# Shaping a minibinder against Mucin-6

This site on human Mucin-6 (MUC6) poses a problem of mixed chemistry. Nonpolar side chains on its strands lie beside charged groups and loops with exposed backbone. A binder has to shield the greasy surface from water without leaving the polar groups short of partners.

Target sequence: GHCSLEGGSFVTTFDARPYRFHGTCTYILLQSPQLPEDGALMAVYDKSGVSHSETSLVAVVYLSRQDKIVISQDEVVTNNGEAKWLPYKTRNITVFRQTSTHLQMATSFGLELVVQLRPIFQAYVTVGPQFRGQTRGLCGNFNGDTTDDFTTSMGIAEGTASLFVDSWRAGNCPAALERETDPCS

Starting minibinder, 85 residues: SMKRIRVYIEVEGDPEKIEEAALKIEEIAKELGVEVFVFVREEDGKTVVTILVEGDEEKVKEFVERVREILKELGAKVEVEEEEL

Folding the sequences together gives this model.
Amino acid sequence: GHCSLEGGSFVTTFDARPYRFHGTCTYILLQSPQLPEDGALMAVYDKSGVSHSETSLVAVVYLSRQDKIVISQDEVVTNNGEAKWLPYKTRNITVFRQTSTHLQMATSFGLELVVQLRPIFQAYVTVGPQFRGQTRGLCGNFNGDTTDDFTTSMGIAEGTASLFVDSWRAGNCPAALERETDPCS
Amino acid sequence: SMKRIRVYIEVEGDPEKIEEAALKIEEIAKELGVEVFVFVREEDGKTVVTILVEGDEEKVKEFVERVREILKELGAKVEVEEEEL
């Protein structure tokens, strides 16, 4: 299964359903019982253009009980707030530079993340077949049916991307907090 | 201001009251300068919310105390688990 986060907040789900949204928060891309230690993959979006409604991806976060791996557009990789030299390896996760413009996070549990750092910060999520029908979040449910990919965090299938995306906000919006605390100081 | 911690708060209760509390919880996080993530799921017909907070130990502990008090007044079941970063 493949999910992509491209350009100005364009998403293509594991079932190949494309959509676009405008948002400036942290969103849950993927949760699944196949991710160990209560794992979740999240994406951080912020304002990015001349249009007041344009937003784009600024970071991808893999969070579990043991790890909080952040890959951000400033090209720094952290785990639990501490900057890491690449290649970086935990028991189940390896983060390495794939090319001069791409980083890869490979895992032993069937999740692979490729992050394009330049020219535009983009992300590509790949999951193994064991995830079929067992995913939730912005990447959809991976059940082979695009009509219910907009399933909210409460299990309701929506017809519009906006309601679906809003349900997958992780609450407090880290990017919004950073703007409120004066990012220029 | 030296030690960073991460705390998980598990909340079970009335979804309307939990949603009302979410605004207060976000304000407290902003006031204290701590980072908060909220995960919502349905389990056995009940809304279950996990609040993950991390930041400076003193600020996170104050966050937890204030949030726990709000949730207790709403009749929510609350469990707390701390992890050191």

All structures and binding outcomes here are computational estimates, and none has been measured. Each mutant is made from the current lead and compared with it, beginning with the starting design.

## The binder's second strand

At the start, binder Phe37 and Phe39 cover a patch that includes target Ile28, Met42 and Leu63, while binder Val38 makes a backbone hydrogen bond with target Ala170.

Does changing phenylalanine 39 to arginine, with glutamate 42 to tyrosine, tend to improve or spoil binding? It is predicted to spoil it badly. Binder Phe39 rests on target Ile28, Met42 and Leu63, whereas binder Glu42 only grazes target Met154. The mutant cannot be placed reliably, so its contacts are unknown. Putting a charge on a nonpolar patch is a plausible cause, though the two mutations are not separated. Neither is kept.

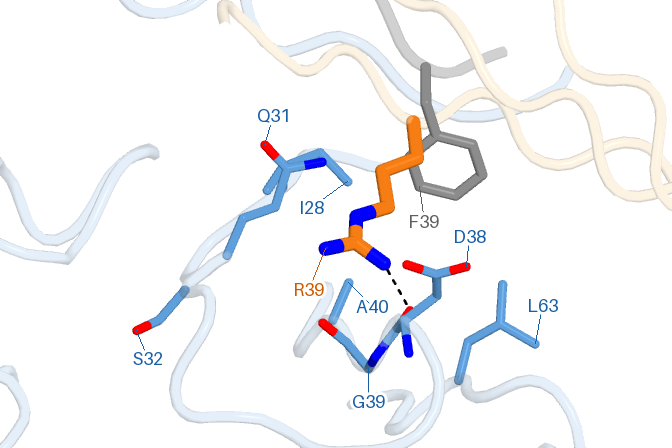
Phenylalanine 39 to arginine near target Ile28 and Leu63, with the old side chain gray, the new one orange and target residues blue. The close-ups each come from a single predicted structure, whose polar contacts are dashed; some don't hold up in repeat predictions, and the text doesn't count them.

Should we expect valine 36 to isoleucine, with threonine 50 to valine, to boost binding? No, expect a decline. Binder Val36 skims target Ala170 and Asn172, and isoleucine adds only a faint touch on Gly171. Binder position 50, on the third strand, has no lasting target contact in either form. Binder Phe37 loses target Ala170, but polar contacts appear elsewhere, so the contacts do not clearly explain the decline. The current lead stands.

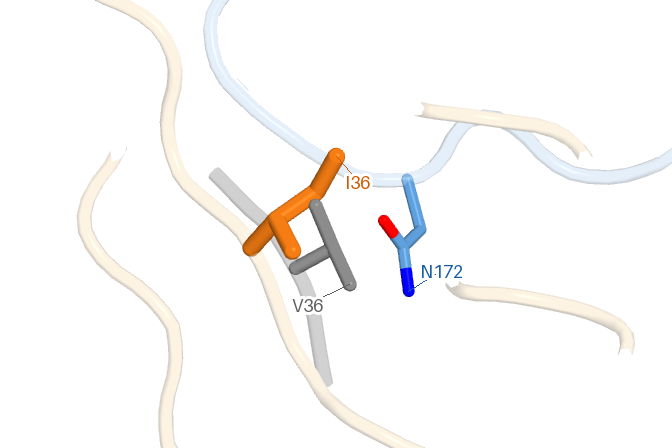
Valine 36 to isoleucine beside target Asn172.

Is weaker binding expected from glutamate 35 to aspartate, valine 48 to threonine and threonine 50 to valine? Yes, much weaker binding is predicted. Binder Glu35 forms a salt bridge with target Lys68, while the other two positions make no steady contact. No dependable complex emerges for the mutant. The shorter aspartate may reach the lysine poorly, or a polar residue at 48 may unsettle the binder's fold. All three mutations are dropped.

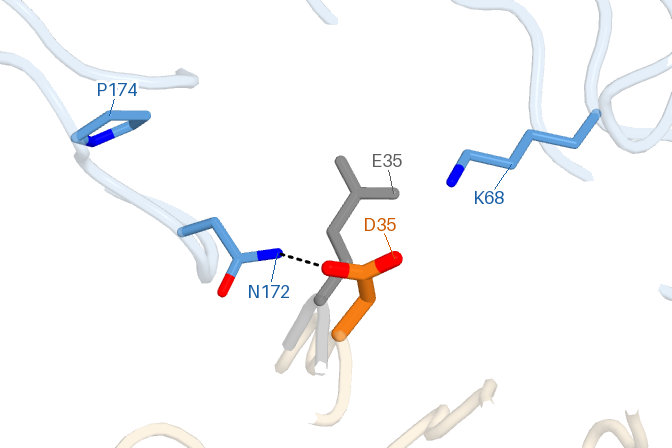
Glutamate 35 to aspartate with target Lys68, Asn172 and Pro174.

Does valine 40 to tyrosine, with threonine 50 to valine, help or harm binding? It is predicted to harm it. Binder Val40 lightly brushes target Arg136, Ser153 and Met154. Tyrosine settles against the last two, and its backbone hydrogen-bonds to target Gln31, while binder Phe39 loses target Met42. These changes offer no clear cause, and show that added contact need not mean a better design. The starting design remains the current lead.

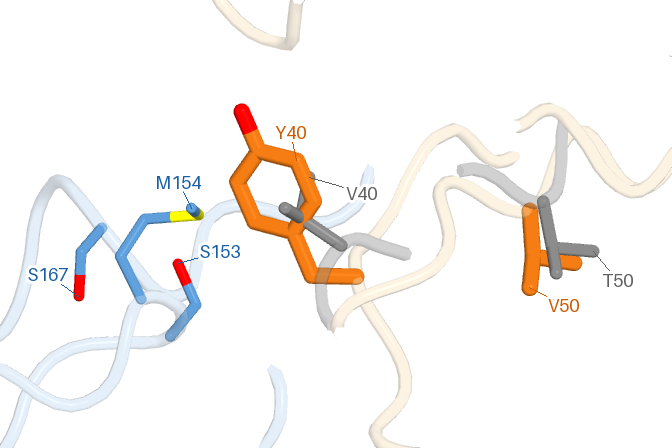
Valine 40 to tyrosine and threonine 50 to valine, with target Ser153, Met154 and Ser167.

## Around target Leu63 and Arg65

Is tyrosine 8 to tryptophan, with threonine 50 to valine, likely to boost binding? Yes, a large boost is predicted. On the binder's first strand, Tyr8 leans only on target Arg65, whereas tryptophan spreads across Leu63, Ser64 and Arg65. The backbone of binder Val40 also gains a hydrogen bond to target Gln31.

A broad indole ring suits both a leucine and the flat end of an arginine. Because binder Val50 still makes no steady contact, tryptophan is the likelier contributor, although it is not tested alone. Both mutations enter the current lead.

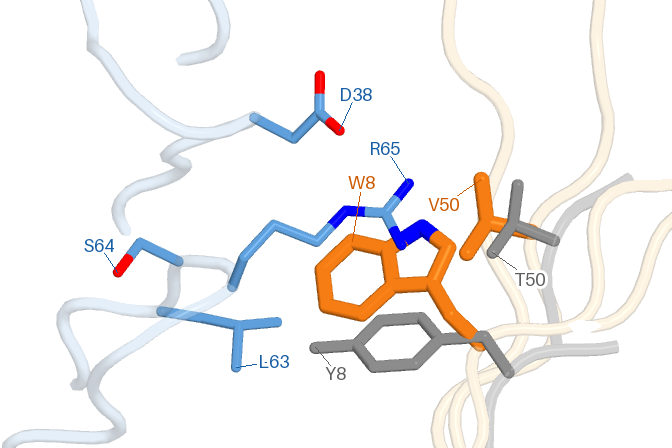
Tyrosine 8 to tryptophan and threonine 50 to valine, with target Asp38, Leu63, Ser64 and Arg65.

Would tryptophan 8 to tyrosine, with phenylalanine 37 to tyrosine, be expected to bind less well than the current lead? Yes, weaker binding is predicted. Binder Tyr8 keeps target Arg65 and hydrogen-bonds to the Ser64 backbone, but no longer covers Leu63. Binder Tyr37 meets target Thr26, Met42 and Ala170, just as phenylalanine does. The smaller ring at 8 may be responsible, though the new hydroxyl at 37 could also carry a cost. The mutant is set aside.

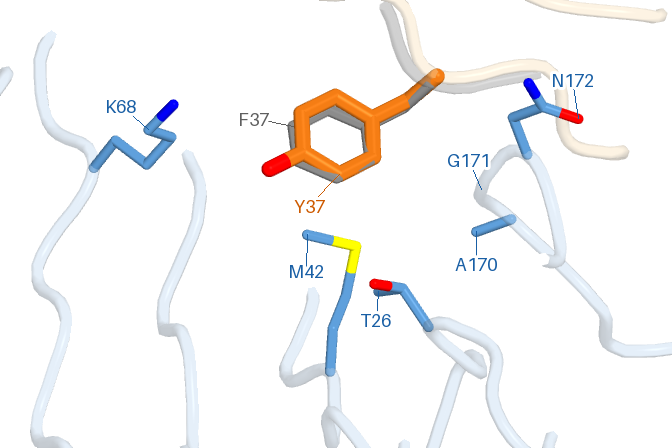
Phenylalanine 37 to tyrosine among target Thr26, Met42 and Ala170.

Does tryptophan 8 to tyrosine improve or spoil binding when paired with phenylalanine 37 to leucine? The pair is predicted to spoil it. Binder Leu37 retains target Thr26, Met42 and Ala170, while binder Tyr8 again gives up target Leu63. Two different residues at 37 accompany a similar decline, which points toward the shared loss of tryptophan. The current lead is unchanged.

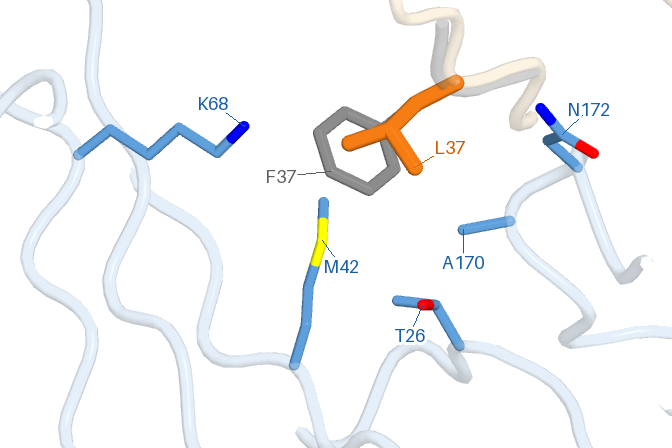
Phenylalanine 37 to leucine among target Thr26, Met42 and Ala170.

Should we expect a boost from tryptophan 8 to tyrosine with leucine 52 to tyrosine? No, expect a steep decline. On the binder's third strand, Leu52 contacts only target Leu63. Tyrosine extends to target Ser64 and Arg65 and hydrogen-bonds to the backbones of target Glu37, Asp38 and Arg65. Binder Tyr8 shifts toward target Asp38 while holding Arg65.

Meanwhile, binder Glu10 loses its salt bridge with target Arg65, and binder Val40 its bond to target Gln31. The new hydrogen bonds may not repay this rearrangement, and neither mutation is retained.

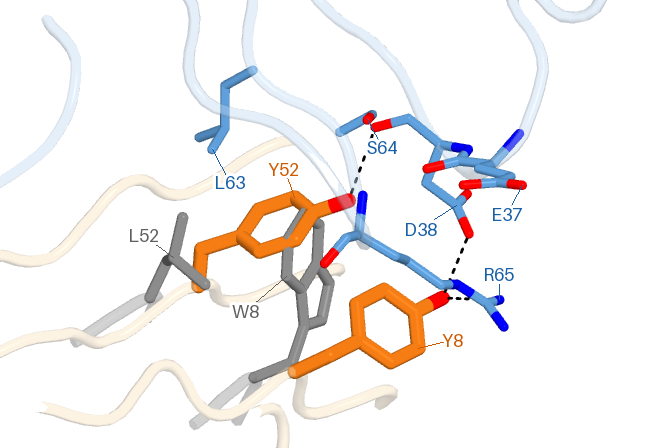
Leucine 52 to tyrosine and tryptophan 8 to tyrosine, with target Glu37, Asp38, Leu63 and Arg65.

Would one anticipate poorer binding from tryptophan 8 to tyrosine with leucine 52 to phenylalanine? Yes, far poorer binding is predicted. Binder Phe52 also reaches beyond target Leu63 to Ser64 and Arg65, binder Tyr8 shifts as before, and the same salt bridge and backbone bond disappear. A hydroxyl at 52 is therefore unlikely to be the main problem. More plausibly, either ring combined with Tyr8 disturbs the fit around this loop. The current lead stays.

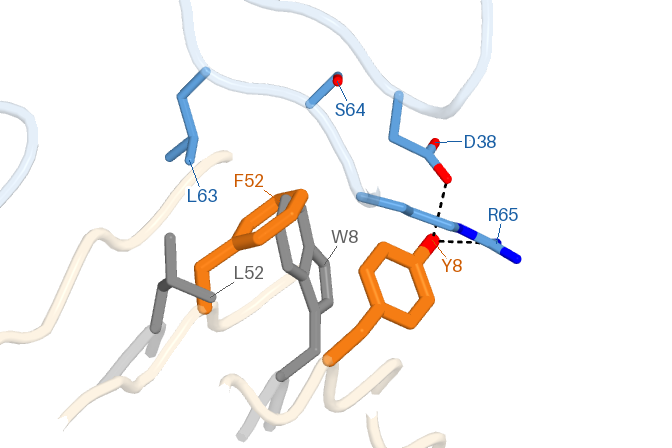
Tryptophan 8 to tyrosine and leucine 52 to phenylalanine, with target Asp38, Leu63, Ser64 and Arg65.

## The outer loops and the central patch

Do glutamate 26 to tyrosine, glutamate 43 to arginine and threonine 47 to leucine tend to improve or spoil binding? Together they are predicted to improve it. On the binder's first helix, Glu26 hardly reaches the target, whereas tyrosine lies against target Gly171 and Asn172 and hydrogen-bonds to the Gly171 backbone. Binder position 43, previously unengaged, gains a salt bridge with target Asp38, albeit near the like charge of Arg65. Binder Leu47 turns a glancing contact with target Met154 into nonpolar packing.

Binder Trp8 trades target Leu63 and Ser64 for Asp38. Any of the three mutations could contribute to the gain, and all pass into the current lead.

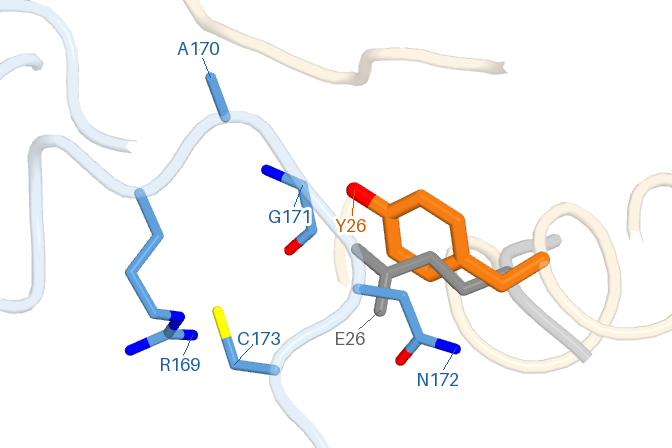
Glutamate 26 to tyrosine beside target Arg169 through Cys173.

Should phenylalanine 37 to tryptophan, with leucine 52 to valine, boost binding? No, expect little change. Binder Trp37 keeps target Met42 but exchanges Thr26 and Ala170 for Lys68. The smaller binder Val52 still reaches target Leu63, and binder Trp8 regains target Leu63 and Ser64. The patch seems to accept this redistribution of bulk without benefit, so the current lead stands.

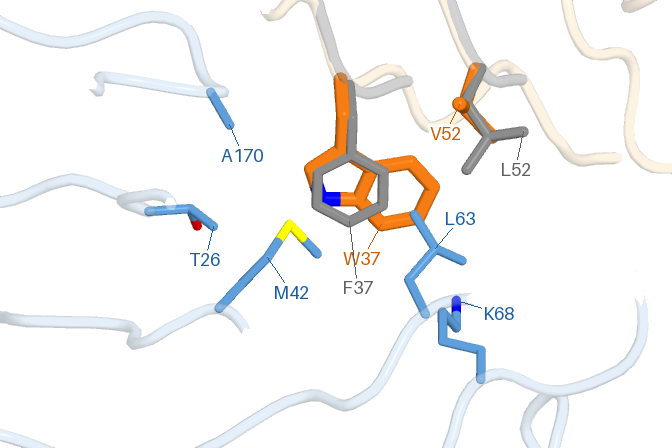
Phenylalanine 37 to tryptophan and leucine 52 to valine, with target Met42, Leu63 and Lys68.

Would valine 40 to phenylalanine be expected to bind less well than the current lead? No, comparable binding is predicted. Binder position 40 keeps its backbone bond to target Gln31 and its contact with Ser153, and the ring adds target Met154. However, binder Pro15 loses that methionine, and binder Tyr26 its bond to target Gly171. Gains and losses may cancel, and valine stays.

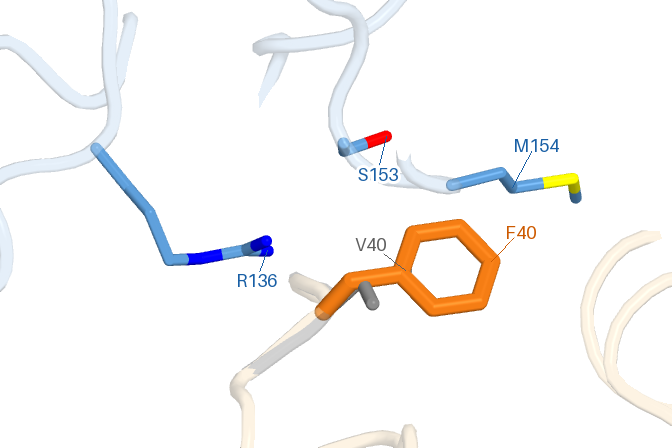
Valine 40 to phenylalanine near target Arg136, Ser153 and Met154.

Does valine 40 to isoleucine help or hinder binding? It is predicted to do neither. Binder Ile40 likewise keeps target Gln31 and Ser153 and adds Met154, while binder Phe37 loses target Ala170. Extra bulk seems to buy little here, perhaps because the hydrogen bond comes from the backbone. Valine is again retained.

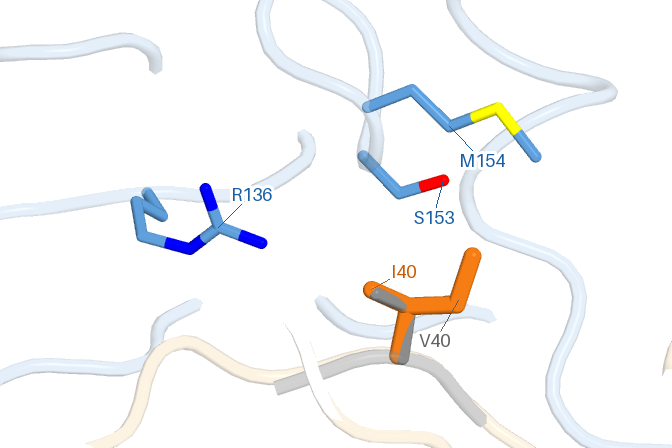
Valine 40 to isoleucine near target Arg136, Ser153 and Met154.

Should we expect a boost from phenylalanine 39 to tyrosine, arginine 43 to glutamate and leucine 52 to tryptophan? Yes, a slight one is predicted. Binder Tyr39 keeps target Ile28 and Ala170 and swaps Leu63 for Met42. Binder Trp52 holds target Leu63 and adds Lys68, without spreading onto Ser64 and Arg65 as the earlier rings do. Binder Trp8 returns to target Leu63 and Ser64.

Two salt bridges go, from binder position 43 to target Asp38 and from binder Glu54 to target Lys68. Better packing may narrowly outweigh them, but no single mutation can be credited. All three are kept.

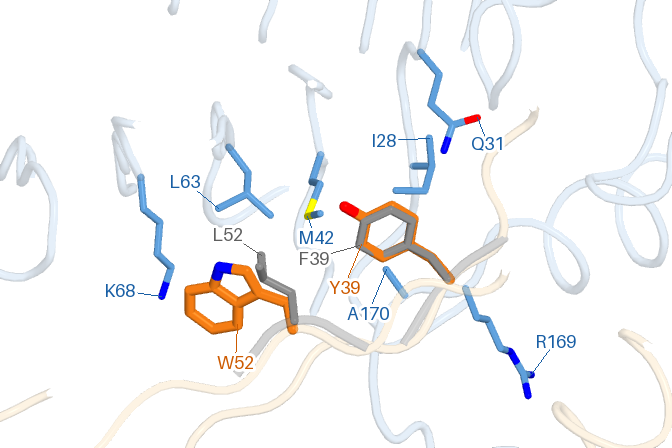
Phenylalanine 39 to tyrosine and leucine 52 to tryptophan, with target Ile28, Met42, Leu63, Lys68 and Ala170.

## The whole interface

This last mutant is the best design overall, predicted to bind far better than the start, with a confidently modelled interface. It differs from the start by Trp8, Tyr26, Tyr39, Leu47, Val50 and Trp52.

Final sequence: SMKRIRVWIEVEGDPEKIEEAALKIYEIAKELGVEVFVYVREEDGKLVVVIWVEGDEEKVKEFVERVREILKELGAKVEVEEEEL

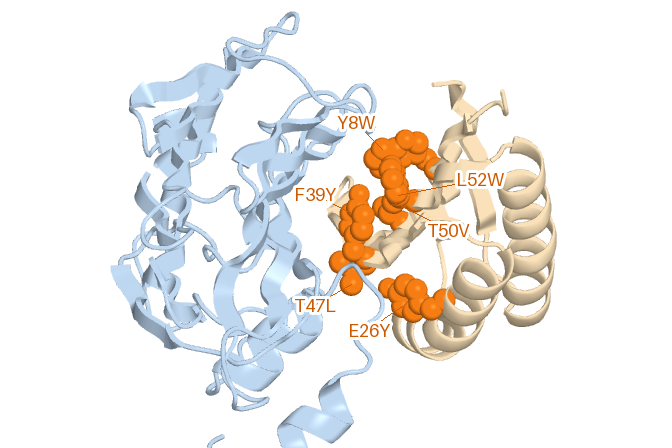
The final complex, with the target pale blue, the binder pale orange and side chains that differ from the start as orange spheres.

The predictions favor aromatic residues at binder positions 37 and 39 over the target's nonpolar patch, and tryptophan at 8 against the target's Arg65 loop. With Trp8 present, leucine, valine and tryptophan at binder position 52 can each cover target Leu63. At the rim, binder Tyr26 and Leu47, introduced together, engage target Gly171 and Met154 respectively. Favored designs also keep backbone hydrogen bonds at binder positions 38 and 40, and glutamates at 35, facing target Lys68, and at 10 and 81, facing target Arg65.

Judging from mutants with several changes, the predictions discourage arginine at binder position 39, a shortened acid at 35 and a return to tyrosine at 8, especially alongside phenylalanine or tyrosine at 52. They give no reason to enlarge binder Val36 or Val40.